Researcher: What surface of the target does this binder cover?

Modeller: The target is an acylphosphatase from Halobacteroidaceae, and the site is a mostly helical face, rich in acidic side chains and bordered by loops and strands. Every verdict on binding here is a prediction drawn from a computed structure, and neither is measured.

Researcher: The target sequence is: MSTTSAIKAVVKGRVQGVGYRAFTHQKATKLGLRGYVRSSDGNEVEVIAEGEKESLEELVDLLETGPTRAEINEVKWEWIDATDDYIRFAIKY

The starting binder is an antibody Fv: VH: QVQLVQSGAEVKKPGASVKVSCKAFGYTFNRYRMHWVRQAPGQGLEWVGWIRPSDGMTNYAQKFQGRVTMTRDTSISTAYMELSRLRSDDTAVYYCARQDATTRALDIWGQGTMVTVSS VL: DIQMTQSPSSVSASVGDRVTIACRASESIGTKVNWYQQRPGKAPQLLIYAASNLQSGVPSRFSGSGSGTDFTLTINSLQPEDFATYYCQQLQGRYATFGGGTKLEIK

Computed backbone of the complex, before any changes:
């Protein structure tokens, strides 16, 4: 079976206009993860990431704190099936 | 075996500083936040703060803001907590504890370092 | 800051008894509550994470429940080694808070 795992995370809080998506992009790329981050309704950011399980766990930890200017109220995340459809980690607008 | 080993007991005078170390064994140091928790004699647990070794980010309890500094040396898998301008009510056992990446709980604790502040 | 209020502060019980310890958060925290046991003179040890999940190696007589603001730790059929102090803790995002502790003493 593939060693590729995947997560979906939704981050709630003061997370738009504070560099959160750029932070997520930088960290996920450094971890060798693929997928995307985007703003969603209200005060939310959505993350889809695929890669090594341990790297995904580190990404979740990074998402819980964010960049200095962010104020994180909640990170809801779950393991999902990997699609292998992503070739890089991207910011979606 | 996964473990955290802390530096030995310290006796300090009021106004001094203390720096406690916590060396990690048996796991990838950079992947886990390191927390510091203290316990005054006969009292409950009090959270001091954490450091994330991978990027050095810290967060401190408001009570300690301005007096505590947490650092790490990733090359020797060691976290440090320094508390300045010590007072007698800083007398406590200081624990380091690892935040597990999956459970998000403090799953591995150091043995504790007694810091005694007395005139 | 999220405050964690733990009750009772102490309880006396006998080997074989069932004990329930309560913890209340000042605001909703979902299931992000952990429970720790601290034996005299020792570092704390994790018992329960995410409100209800047993840490590896923890006996099945320990259980946790709750969500939102109200959480409980239950110990069924107390054993001599269970006489210790128990702490709840919230830990999400950037900050953590411990409850005041519950000392479980032998009757």
């Amino acid at each position: 079976m593939s060693t590729t795992s995947a997560i979906k995370a939704v981050v709630k809080g003061r997370v738009q206009g504070v560099g959160y998506r750029a932070f997520t992009h930088q960290k996920a790329t450094k971890l060798g993860l693929r997928g995307y981050v985007r703003s969603s309704d209200g005060n939310e950011v959505e993350v889809i990431a695929e890669g090594e399980k341990e790297s995904l766990e580190e990404l979740v930890d990074l998402l819980e704190t964010g960049p200095t200017r962010a104020e994180i109220n909640e990170v809801k995340w779950e393991w999902i099936d990997a699609t292998d459809d992503y070739i890089r980690f991207a910011i979606k607008y | 075996q996964v473990q955290l080993v802390q530096s030995g007991a310290e006796v300090k005078k009021p106004g001094a500083s203390v720096k406690v170390s916590c060396k990690a064994f048996g796991y990838t140091f950079n992947r886990y936040r390191m927390h510091w928790v203290r316990q005054a004699p006969g009292q409950g647990l009090e959270w001091v703060g954490w450091i994330r070794p991978s990027d050095g980010m810290t967060n401190y309890a408001q009570k300690f803001q301005g007096r505590v500094t947490m650092t790490r040396d990733t090359s020797i898998s060691t976290a440090y907590m320094e508390l300045s301008r010590l007072r007698s009510d800083d007398t406590a056992v200081y624990y380091c504890a690892r935040q597990d990446a999956t459970t998000r709980a403090l799953d591995i604790w150091g043995q504790g370092t007694m810091v005694t502040v007395s005139s | 800051d999220i405050q964690m209020t733990q009750s009772p502060s102490s309880v006396s019980a006998s080997v074989g008894d069932r004990v329930t310890i309560a913890c209340r958060a000042s605001e909703s925290i979902g299931t992000k509550v952990n429970w720790y046991q601290q034996r005299p003179g020792k570092a704390p040890q994790l018992l329960i994470y995410a409100a209800s999940n047993l840490q590896s190696g923890v006996p099945s007589r320990f259980s946790g429940s709750g969500s939102g603001t109200d959480f409980t730790l239950t110990i069924n059929s107390l054993q001599p080694e269970d006489f210790a102090t128990y702490y709840c803790q919230q830990l999400q995002g950037r900050y953590a808070t411990f409850g005041g502790g519950t000392k479980l003493e032998i009757k």

Numbering runs sequentially along each chain. What would you expect if heavy R33Q were applied to this binder?

Modeller: Expect weaker binding, likely. The swap replaces a positive arginine in CDR-H1 with a shorter, neutral amide. Neither version can be placed reliably on the target, so contacts don't explain the loss. The start remains the parent, meaning the best design so far, on which each new one is built.

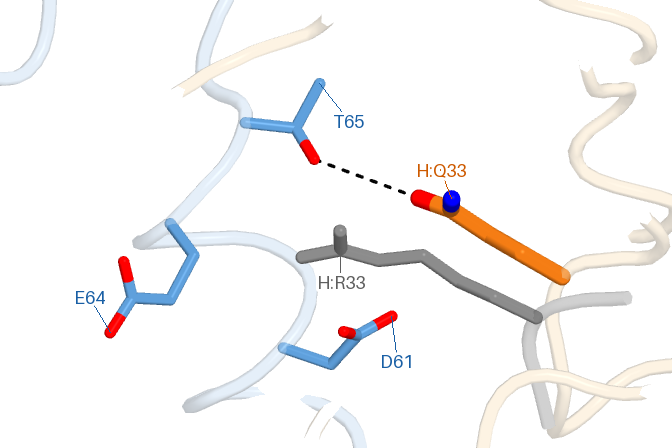
Heavy R33Q, with the old side chain in gray, the new one in orange, and target Asp61, Glu64 and Thr65 in blue. Here and below, any dashes link polar atoms that lie close in one sampled model; a bond that most other predictions lack is treated as absent in the text.

Researcher: True or false: light K32R with light G93S strengthens binding.

Modeller: False; predicted binding gets weaker. The first swap keeps a positive charge in CDR-L1, and the second adds a small hydroxyl side chain to CDR-L3. The binder's placement is still uncertain, and the two effects can't be separated. Neither swap is kept.

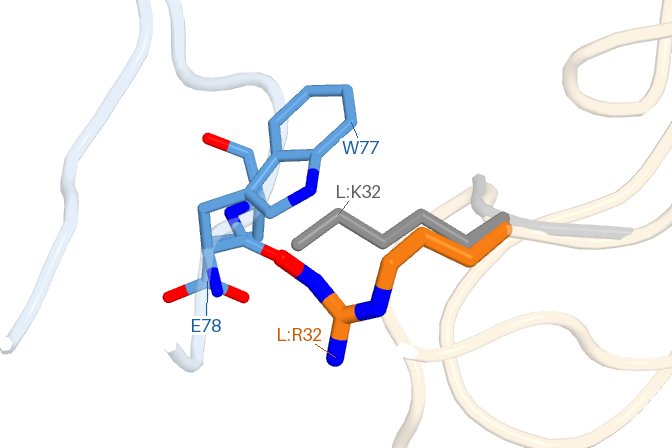
Light K32R with target Trp77 and Glu78, the old binder laid onto the new pose.

Researcher: Before I put heavy R33Q with light G93Y on the order sheet, does the pair hurt binding?

Modeller: Yes, binding is predicted to suffer. Heavy R33Q is already unfavorable alone, and a bulky tyrosine in place of the flexible CDR-L3 glycine doesn't rescue it. There are no dependable contacts to interpret, and the parent stays.

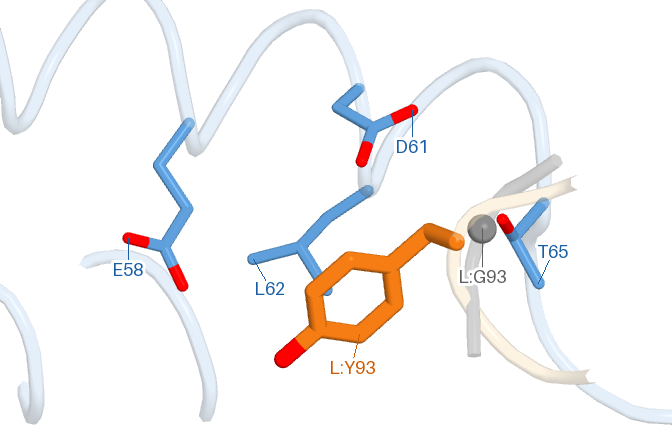
Light G93Y with target Glu58, Asp61, Leu62 and Thr65, the old binder laid onto the new pose.

Researcher: Rate light K32Y as a modification.

Modeller: Harmful to predicted binding, most likely. It trades the CDR-L1 charge for an aromatic ring. Without a trustworthy placement before or after, the cause is unclear. Light Lys32 is retained.

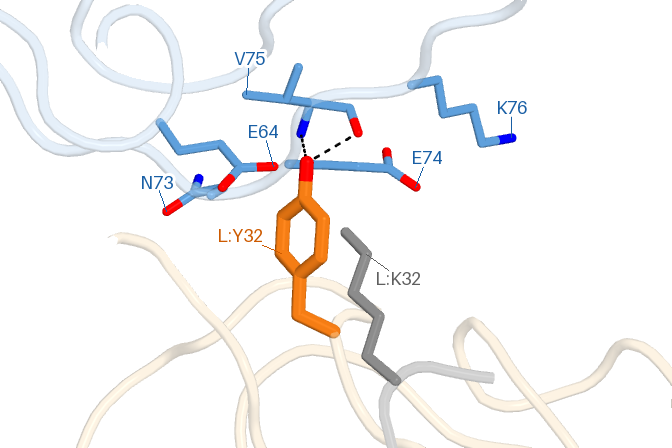
Light K32Y with target Glu64 and the stretch from Asn73 to Lys76.

Researcher: What would you expect from heavy R33F together with heavy T102P?

Modeller: Expect stronger binding, probably. The binder now settles into a credible pose. Heavy Phe33 rests against target Asp61 and Thr65, while heavy Pro102 in CDR-H3 meets target Glu57 and Trp77. The phenyl ring may offer the helix a broad surface, and proline may stiffen its loop, but neither swap can be credited alone. Both go into the new parent.

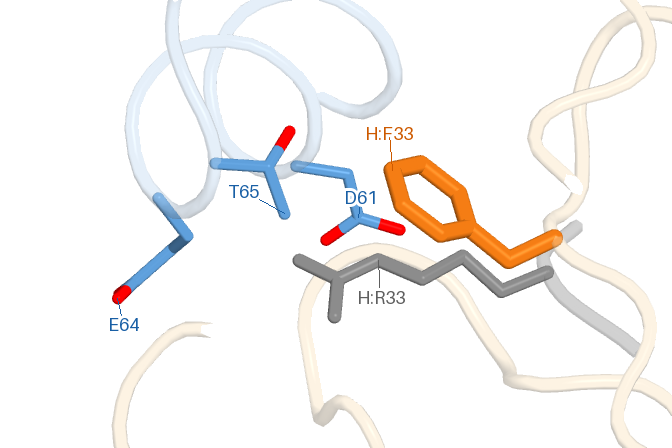
Heavy R33F with target Asp61, Glu64 and Thr65.

Researcher: True or false: light Q92S strengthens binding.

Modeller: False; modelled binding weakens. Light Gln92 in CDR-L3 only grazes target Asn73, yet with serine the binder no longer has a reliable placement. Perhaps the site needs a longer side chain, though so faint a contact explains little. The parent is unchanged.

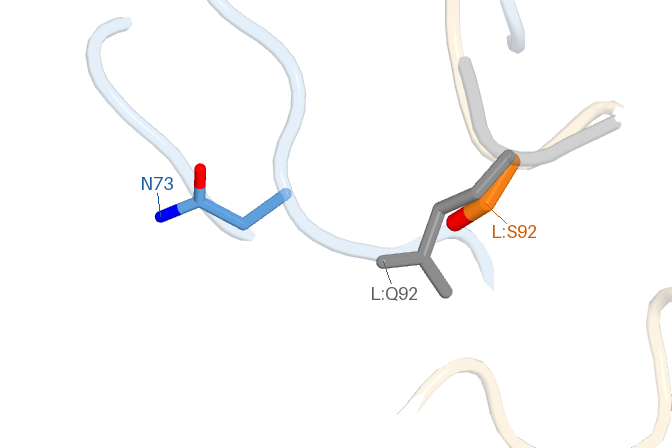
Light Q92S with target Asn73.

Researcher: Before I order light Q92L, tell me: does it hurt binding?

Modeller: No, it is predicted to help a great deal. Where glutamine skims target Asn73, leucine sits against both Ile72 and Asn73 on the strand. Heavy Phe33 also reaches target Leu62. Meanwhile heavy Arg52 leaves target Phe23, Thr65 and Gly66 for a salt bridge with Glu58, close to the positive Lys27. The gain could come from the closer fit at the strand, the wider rearrangement, or both. This design becomes the parent.

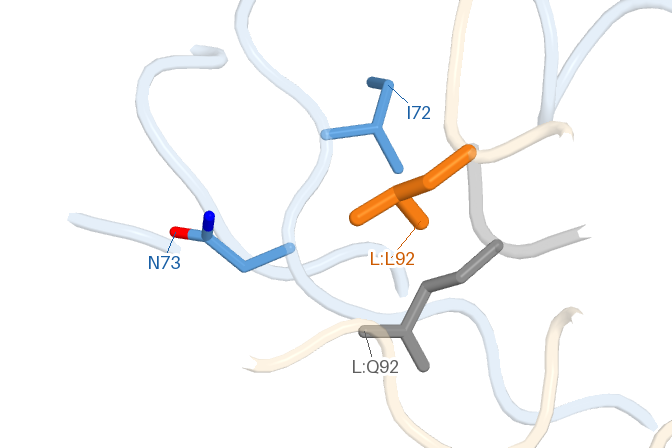
Light Q92L with target Ile72 and Asn73.

Researcher: How would you rate heavy Q99K?

Modeller: Very harmful, by the prediction. Heavy Gln99 in CDR-H3 hydrogen-bonds to target Asp61, and lysine instead forms salt bridges with Asp61 and Glu64. That sounds attractive, but the pose shifts: heavy Arg31 loses its packing against target Glu54, and heavy Phe33 leaves target Leu62. Accommodating the longer, charged side chain may cost more than the bridges return. Glutamine stays.

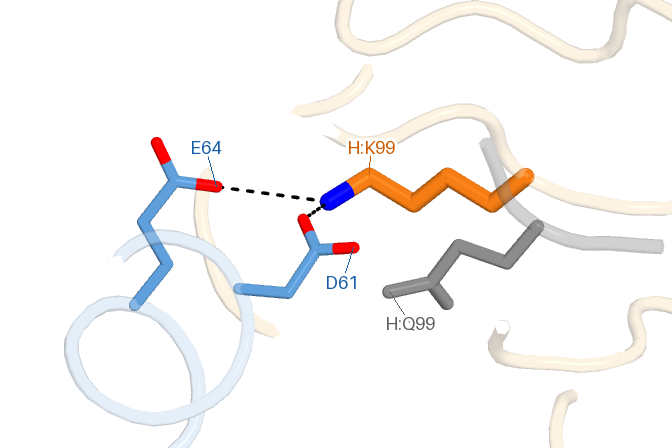
Heavy Q99K with target Asp61 and Glu64.

Researcher: What would you expect if heavy R31G and light R94S were applied together?

Modeller: Expect much weaker binding. In the parent, heavy Arg31 in CDR-H1 lies against target Glu54 and Glu58 and forms salt bridges with both. Light Arg94 in CDR-L3 runs along target Thr65, Pro67 and Thr68 and hydrogen-bonds to the Gly66 backbone. With both arginines gone, the pose becomes uncertain. Glycine and serine presumably lack the reach and charge to stand in, though the blame can't be divided. Both swaps are dropped.

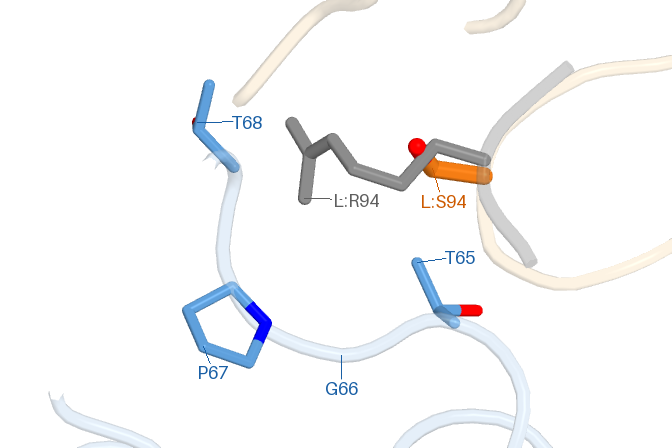
Light R94S with target Thr65, Gly66, Pro67 and Thr68, the variant laid onto the parent's pose.

Researcher: True or false: heavy R31K with light G93N strengthens binding.

Modeller: False; computed binding gets far weaker. The parent has the heavy Arg31 salt bridges, plus a backbone-to-backbone hydrogen bond between light Gly93 and target Glu64, whereas the variant can't be positioned with confidence. Lysine keeps the charge but lacks arginine's broad hydrogen-bonding head, and asparagine may disturb a backbone shape that glycine allows. Either could be responsible, and the parent stands.

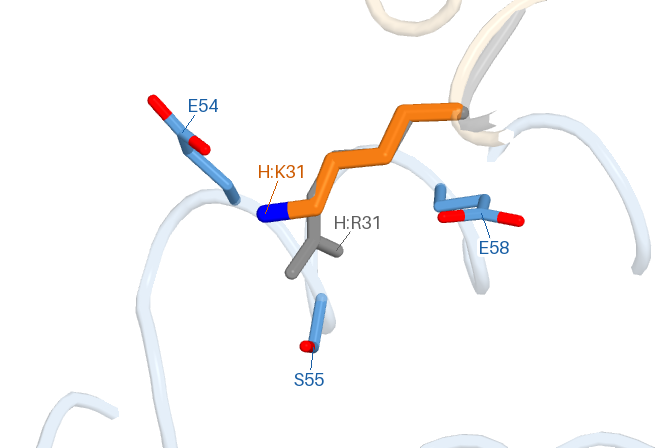
Heavy R31K with target Glu54, Ser55 and Glu58, the variant laid onto the parent's pose.

Researcher: Before heavy R52Y goes on the order sheet, does it hurt binding?

Modeller: No, predicted binding improves greatly. Heavy Arg52 in CDR-H2 pairs with target Glu58 and touches Leu62, but sits near the like charge of Lys27. Tyrosine hydrogen-bonds to Glu58 and lies against both Glu58 and Leu62, so it plausibly keeps the useful partners while removing the repulsion. Heavy Ser54 also gains a backbone hydrogen bond to target Lys30, although light Leu92 eases away from target Ile72. This is the new parent.

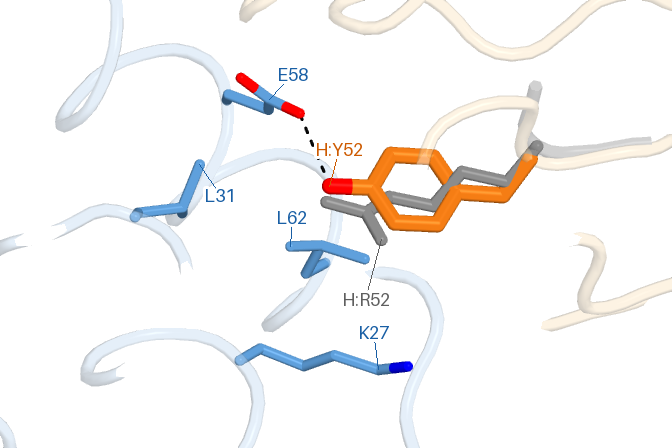
Heavy R52Y with target Lys27, Leu31, Glu58 and Leu62.

Researcher: Rate heavy Q99K combined with heavy R104M.

Modeller: Most likely harmful, as modelled. Heavy Lys99 replaces the hydrogen bond to target Asp61 with a salt bridge. In the same loop, heavy Arg104 gives up its own bridge to Asp61 and its hydrogen bond to target Thr65, and methionine offers only packing against Val60, Asp61 and Glu64. Light Gly93 gains a backbone hydrogen bond to target Glu64, but heavy Ala101 and Pro102 lose contacts along the helix. Moving the charge seems to loosen the fit of CDR-H3, and neither swap is carried forward.

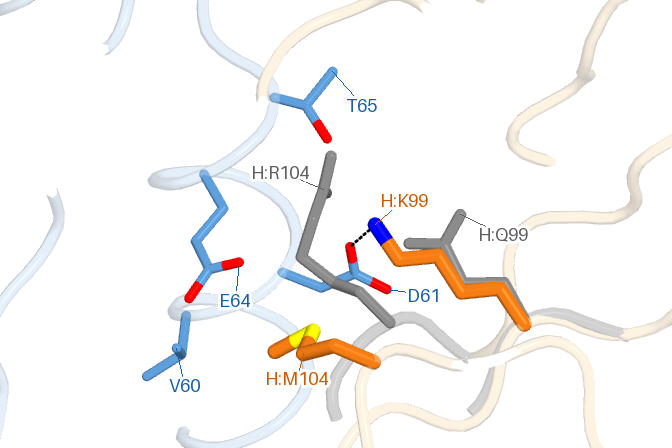
Heavy R104M and Q99K with target Val60, Asp61, Glu64 and Thr65.

Researcher: What would you expect from heavy R31Y plus heavy D55Q?

Modeller: Expect a large drop in binding. In this parent, heavy Arg31 forms salt bridges with target Glu52, Glu54 and Glu58 and hydrogen-bonds to Ser55; tyrosine merely leans on target Leu31. In CDR-H2, the salt bridge from heavy Asp55 to target Lys27 becomes a hydrogen bond. Both swaps remove complementary charges, a likely cause, though their shares are unknown. The parent is kept.

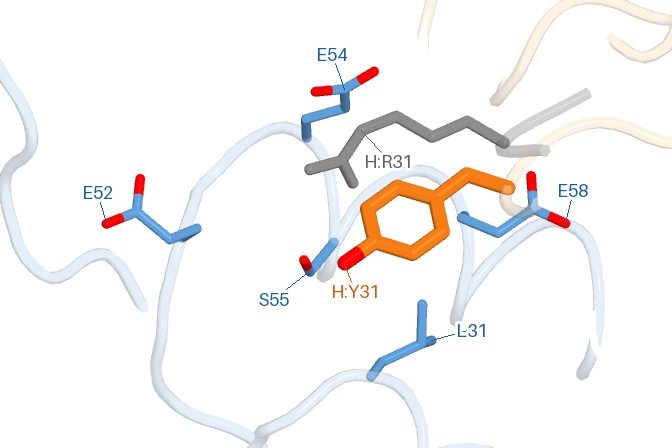
Heavy R31Y with target Leu31, Glu52, Glu54, Ser55 and Glu58.

Researcher: True or false: light L92R strengthens binding.

Modeller: False; predicted binding is essentially unchanged. Light Leu92 now only brushes target Ile72 and Asn73, and arginine makes similarly faint contact with those and Glu71. That suggests the position need not be hydrophobic in this parent. Leucine stays.

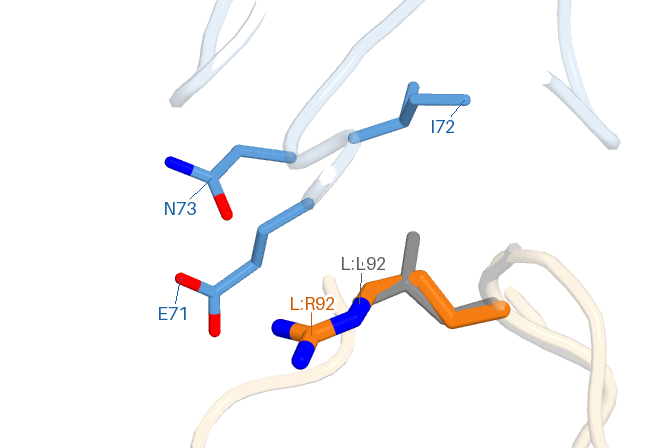
Light L92R with target Glu71, Ile72 and Asn73.

Researcher: Before I order heavy N30H, does it hurt binding?

Modeller: No, it is predicted to be essentially neutral. Asparagine and histidine alike scarcely reach target Glu58 from this CDR-H1 position, which probably explains the tolerance. Heavy Arg104 loses its salt bridge to target Asp61 without an evident penalty. The swap isn't adopted.

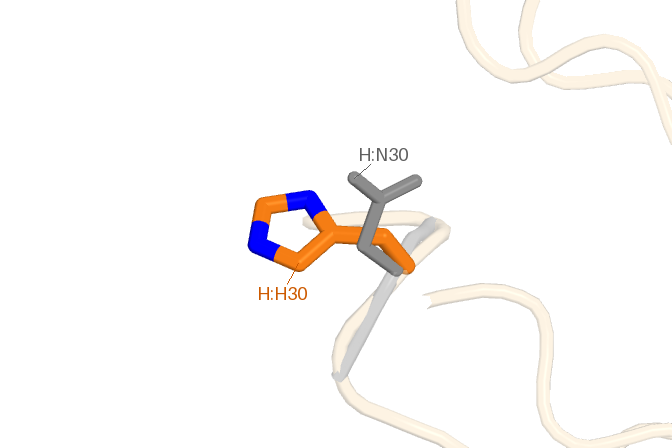
Heavy N30H, with no target residue close enough to be drawn.

Researcher: Which design is best overall?

Modeller: The one carrying heavy R33F, R52Y and T102P with light Q92L. It is predicted to bind far better than the start, with a confidently modelled interface. Its sequence is: VH: QVQLVQSGAEVKKPGASVKVSCKAFGYTFNRYFMHWVRQAPGQGLEWVGWIYPSDGMTNYAQKFQGRVTMTRDTSISTAYMELSRLRSDDTAVYYCARQDAPTRALDIWGQGTMVTVSS VL: DIQMTQSPSSVSASVGDRVTIACRASESIGTKVNWYQQRPGKAPQLLIYAASNLQSGVPSRFSGSGSGTDFTLTINSLQPEDFATYYCQQLLGRYATFGGGTKLEIK

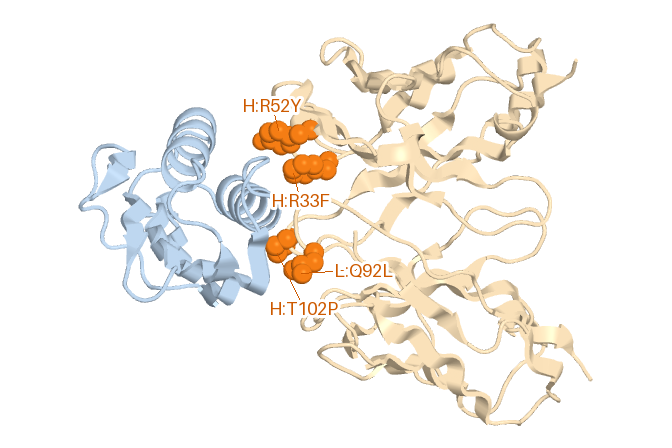
The whole final complex, with the target in pale blue, the binder in pale orange and side chains that differ from the start as orange spheres.

Researcher: So what does this target want from a binder?

Modeller: The predictions favor rings against the acidic helix: heavy Phe33 over target Asp61, Leu62 and Thr65, heavy Tyr52 at Glu58 and Leu62, and heavy Pro102 against Glu57, Val60 and the nearby Trp77.

Around them, they favor matched charges: heavy Arg31 among target Glu52, Glu54 and Glu58, heavy Arg104 at Asp61, heavy Asp55 at Lys27, and light Lys32 at Glu64. Light Arg94 supplies a long side chain along the target's Gly66 to Thr68 loop. Much of this evidence comes from paired swaps, so individual contributions are uncertain. At light position 92, leucine fares better than glutamine or serine, and arginine does about as well once the contact is slight.

The predictions argue against a positive charge beside target Lys27, against stripping out the contacting arginines, and against lysine in place of the neutral heavy Gln99. Even on this acidic surface, an added salt bridge appears to be a poor trade when it disturbs the surrounding fit.